# Refining a minibinder against a Rheinheimera DUF306 protein

The target is a DUF306 domain-containing protein from Rheinheimera.

Target sequence: MLFFKRLTVFSAAALLAACQQVNLPQGDYQQLSAEETEKPLQLLLQEGKISGFTGCNNVMGQYSLDKGELVVSQLASTMMACAPEDMQREQQFNQFLQNRPKVSIEDNVLILSENETIYQFSLR

Starting binder sequence: NNVYLEIEYDPNTDTFRYYGDEEALSLFSEEEIEQHERMFREWFRRFGDPDNPPMRFRVYPPPQ

All structures and binding effects described here are computed, not measured.

## The second helix and third strand

Round 1 makes the change Q35E in the starting design, our first template. This glutamine, on the binder's second helix, hydrogen-bonds to target Q74. Against the target, the variant is predicted to perform on par with the template. The glutamate still rests against target Q74 but bonds to target Q62, so it probably trades one polar contact for another. Q35 stays.

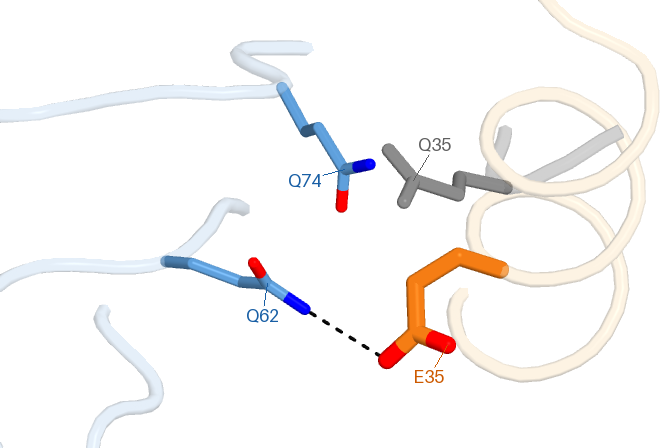
Q35E beside target Q62 and Q74, with the old side chain in gray, the new one in orange and target residues in blue. Dashes in these pictures mark polar contacts in a single prediction; the discussion ignores those that don't recur across predictions.

Round 2 tries R56K on the third strand, where the arginine lies against target M79. Compared with the template, predicted binding is weaker, and R56 stays. The model cannot place the variant reliably. Since lysine keeps the charge, arginine's reach or flat guanidinium group may be what matters.

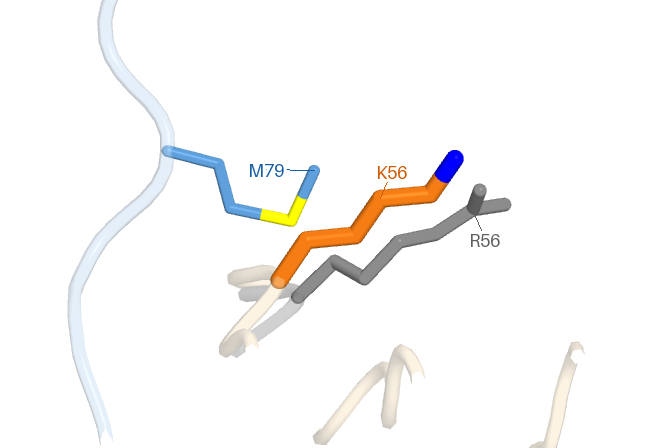
R56K, shown with target M79.

Round 3 makes W43Y on the second helix, replacing a tryptophan that leans on target M60. In this variant, the binder's modelled hold on the target is stronger, and it becomes the template. Tyrosine keeps that contact, adds target N58 and T78, and hydrogen-bonds to N58. A smaller ring with a hydroxyl seems to suit a spot where methionine borders polar side chains.

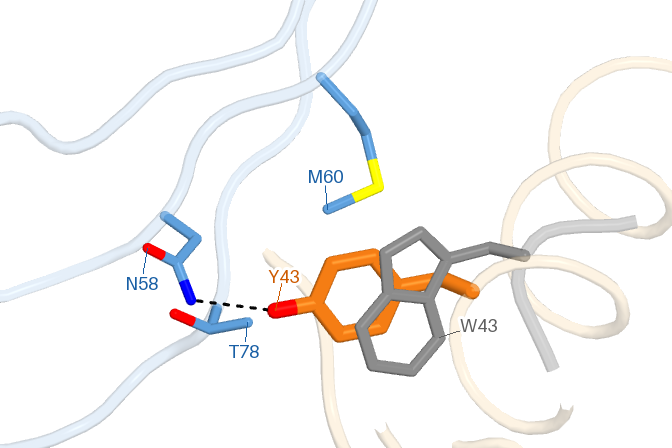
W43Y among target N58, M60 and T78.

Round 4 combines V59I and Y60V, where the third strand runs into a loop. Binder V59 grazes target L75 and A76. Binder Y60 shares a backbone hydrogen bond with target L75, lies against target L75 and Q98, and hydrogen-bonds to target N94. The variant is predicted to perform far worse than the template and is dropped. It has no dependable bound arrangement to inspect. Losing the ring is a plausible cause, but the extra bulk at 59 could also contribute.

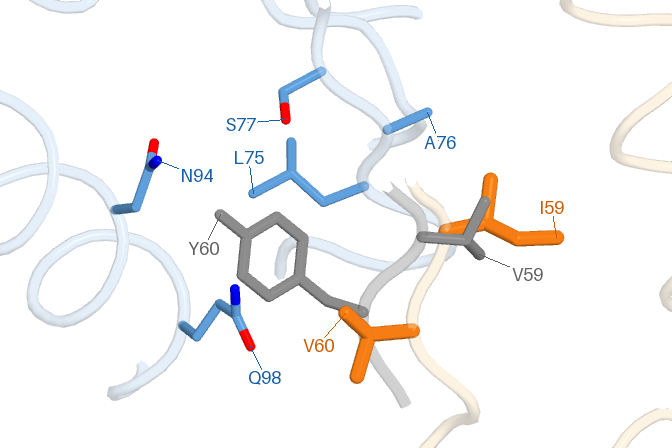
V59I and Y60V near target L75, A76, S77, N94 and Q98.

## The first strand and the tail

Round 5 makes E6V on the first strand, where the glutamate sits against target M79. Relative to the template, computed binding is stronger, so V6 is carried forward. Valine touches the same methionine, while binder Y60 settles against target N94 and binder R56 eases off target M79. A nonpolar side chain is probably a better neighbour for methionine than a carboxylate, which is costly to shield from water.

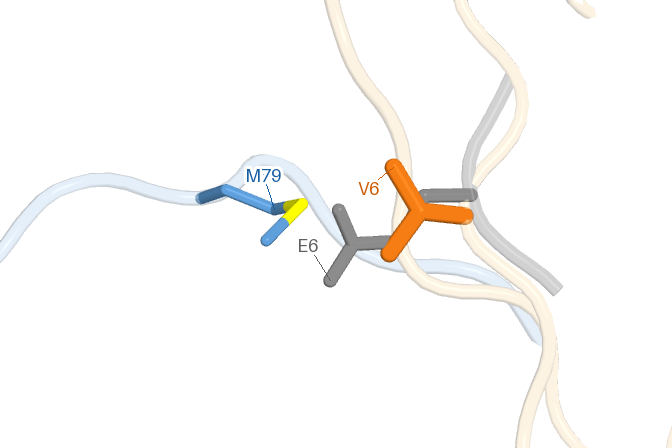
E6V next to target M79.

Round 6 tries P63V in the tail, where the proline only brushes target V71, V72 and S73. The binder's predicted hold is essentially unchanged, and P63 stays. Valine reaches target Q98, but that contact apparently brings no net benefit.

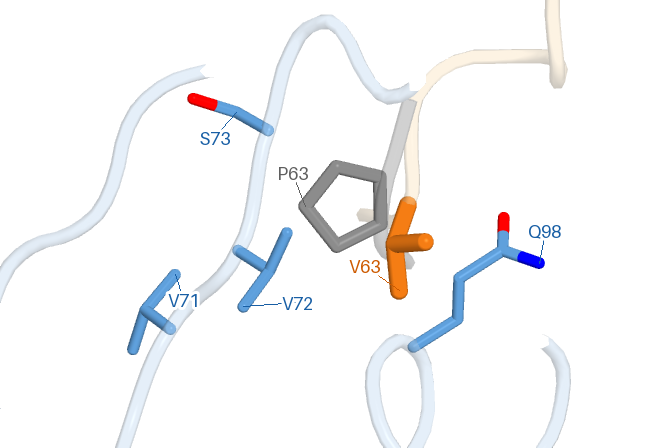
P63V with target V71, V72, S73 and Q98.

## Around target M60 and T78

Round 7 pairs H36L with F40L on the second helix. The histidine contacts target Q74, hydrogen-bonding to its backbone and side chain, and the phenylalanine rests on target M60 and A76. The variant is predicted to outperform the template, and both changes are kept. Each leucine only skims the old partners, but binder M39 now meets target G61, and binder V59 meets target A76. Perhaps the leucines let their neighbours seat more closely, though neither change can be credited alone.

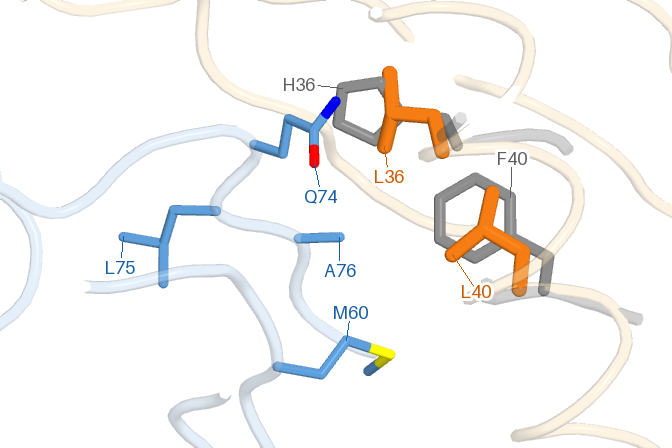
H36L and F40L facing target M60, Q74, L75 and A76.

Round 8 tries R56I, with the arginine now only lightly touching target S77, T78 and M79. Set against the template, modelled binding is weaker, so R56 remains. Isoleucine makes the same faint contacts, which leaves the loss unexplained. Taken with the lysine result, it suggests that neither a positive charge nor a strand-friendly hydrophobic residue is enough to replace this arginine.

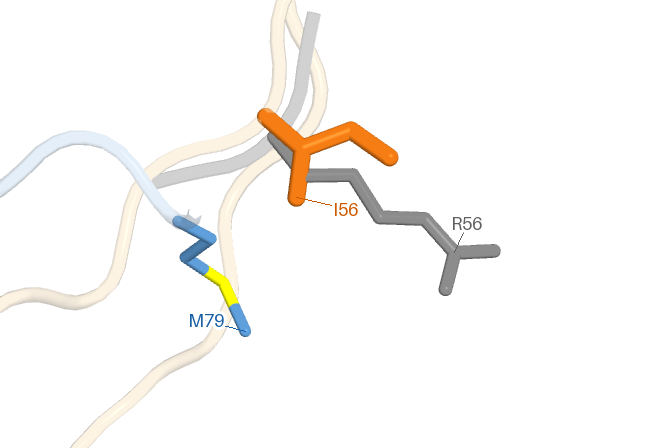
R56I, shown with target M79.

Round 9 makes F57Y on the third strand, whose phenylalanine lies across target M60 and T78. The binder's computed hold is weaker, and the change is dropped. Tyrosine keeps both partners, so the contacts give no clear reason. Its hydroxyl may be partly buried without a compensating hydrogen bond.

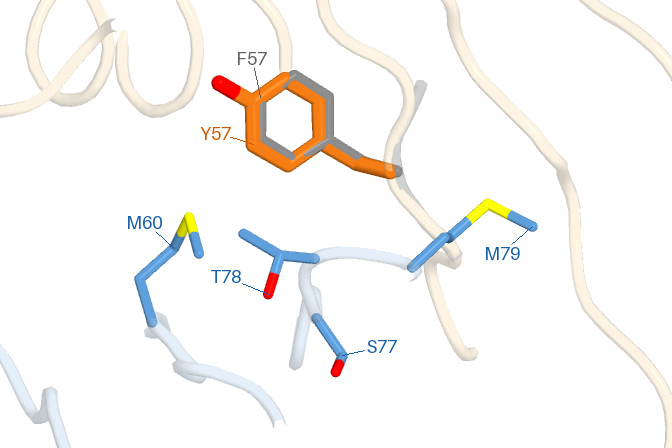
F57Y against target M60, S77, T78 and M79.

Round 10 combines L36M and F57I. The leucine grazes target Q74, and the phenylalanine covers target M60 and T78. The variant is expected to perform far worse than the template, and neither change is kept. Binder M36 remains marginal, while binder I57 contacts target A76, S77 and T78 but loses M60. A short, branched side chain may not span the ring's footprint, although the paired change prevents assigning blame.

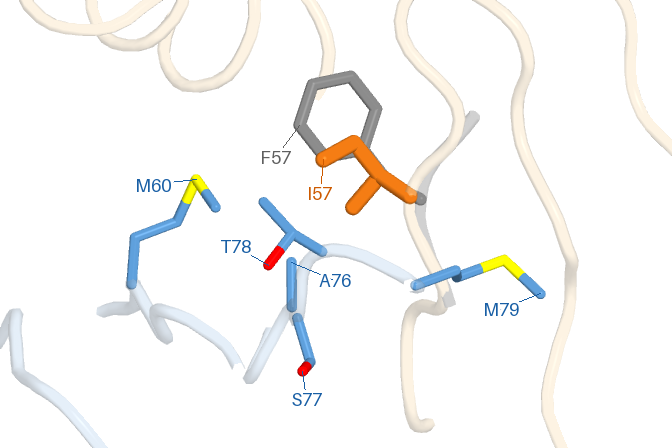
F57I with target M60, A76, S77, T78 and M79.

Round 11 tests F57L alone, again replacing the ring over target M60 and T78. Versus the template, predicted binding is far weaker, and F57 stays. Leucine keeps both partners and adds target S77, but binder Y43 loses its contact with target T78. Together, the substitutions at 57 suggest a site shaped for a flat, wholly nonpolar ring.

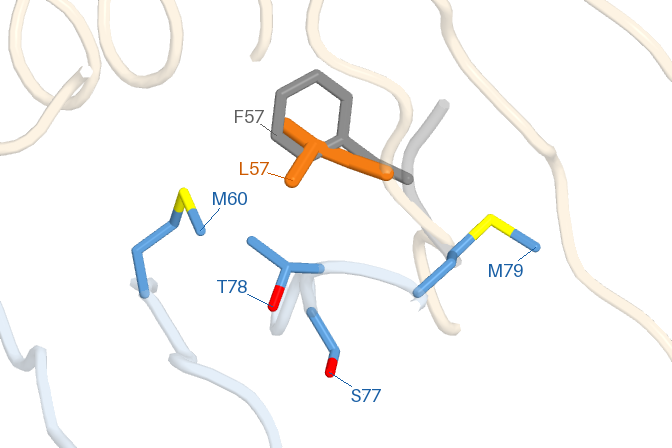
F57L beside target M60, S77, T78 and M79.

## Around target Q74 and along the binder's helix

Round 12 makes Q35Y and V59F. The glutamine hydrogen-bonds to target Q74, and the valine sits against target A76. In this variant, the modelled hold is far weaker, so the template stands. No trustworthy docked structure emerges. Crowding by the added rings or loss of the glutamine's bond could be responsible, and this round cannot separate them.

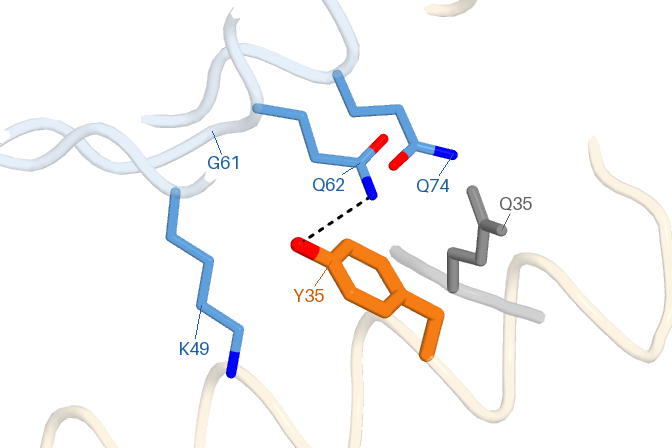
Q35Y near target K49, G61, Q62 and Q74.

Round 13 pairs L36F on the helix with P62N in the tail. The leucine scarcely reaches target Q74, and the proline has no consistent target contact. The variant is predicted to perform better than the template and replaces it. Binder F36 lies against target Q74 and makes a backbone hydrogen bond to it. Binder N62 meets target S73 and bonds to the backbone of target Q74, while binder M39 loses target G61. Gripping this stretch from both helix and tail probably explains the gain, though each change's share is unknown.

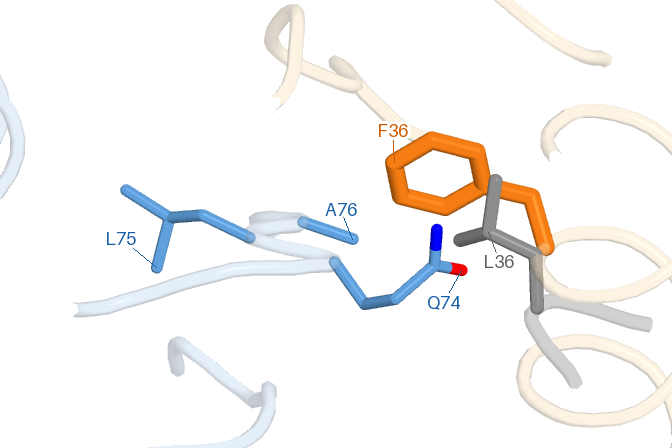
L36F with target Q74, L75 and A76.

Round 14 tries R46E, reversing a charge on the second helix at a position with no lasting target contact. Compared with the template, computed binding is about equivalent, and R46 stays. Glutamate finds no partner either, so the position probably lies too far out to matter much.

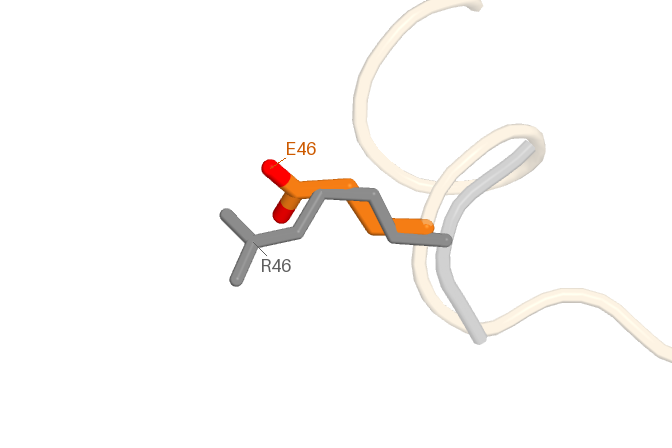
R46E, with no target residue near enough to be drawn.

## The loops near target L75 and Q98

Round 15 makes Y60E. The tyrosine bonds backbone to backbone with target L75 and rests against target L75 and Q98. The binder's predicted hold is far weaker, and Y60 stays. Glutamate preserves those contacts, while binder N62 gains a hydrogen bond to target Q74 and binder P63 loses target S73. These shifts hardly explain so large a drop. More likely, a charge is a poor substitute for a broad ring beside the target's leucine.

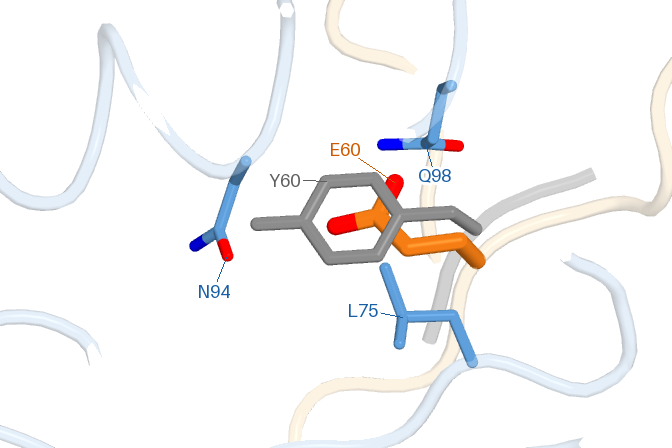
Y60E among target L75, N94 and Q98.

Round 16 combines N2Q and Y60F. The asparagine, in the binder's N-terminal loop, brushes target Q91 and Q95, and the tyrosine sits on target L75 and Q98. The variant is predicted to perform about as well as the template, which is retained. Binder Q2 bonds to the backbone of target Q91 and leans on target Q95, while binder F60 reproduces the tyrosine's contacts. The ring at 60 seems to matter more than its hydroxyl, although the two changes could offset each other.

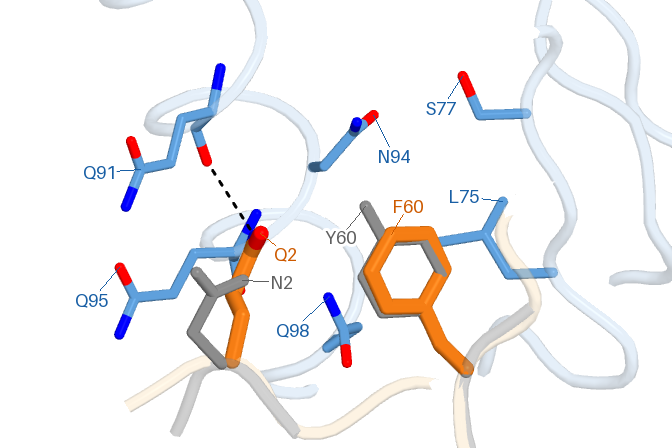
N2Q and Y60F with target L75, S77, Q91, N94, Q95 and Q98.

## The whole interface

The best design comes from round 13 and carries E6V, H36F, F40L, W43Y and P62N relative to the start. It is predicted to bind far better than the starting design, with a confidently modelled interface.

Final binder sequence: NNVYLVIEYDPNTDTFRYYGDEEALSLFSEEEIEQFERMLREYFRRFGDPDNPPMRFRVYPNPQ

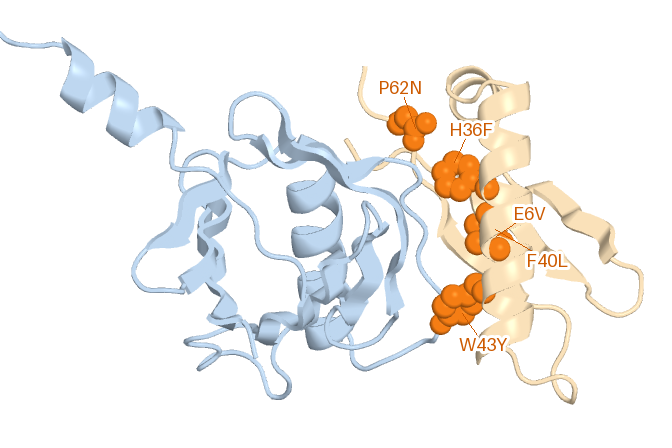
The final complex, with the target in pale blue, the binder in pale orange and side chains that differ from the start as orange spheres.

The predictions favor a binder that runs along the target's Q74 to M79 loop, with backbone hydrogen bonds from binder R58 to target S77 and from binder Y60 to target L75. Over target M60 and T78, they favor phenylalanine at binder 57 and tyrosine at 43, which also bonds to target N58. Binder 60 appears to need an aromatic ring, and valines at 6 and 59 suit target M79 and A76, respectively. Around target Q74, the favored binder combines hydrogen-bonding amides at 35 and 62 with nonpolar F36 and M39, though F36, N62 and nearby L40 were all introduced in paired changes.

On the binder, the predictions argue against a hydroxyl or an aliphatic side chain at 57, glutamate at 60, and lysine or isoleucine in place of R56. Extra bulk at 59 is suspect, but was never tested alone. New contacts from positions 2 and 63 bring no evident predicted gain.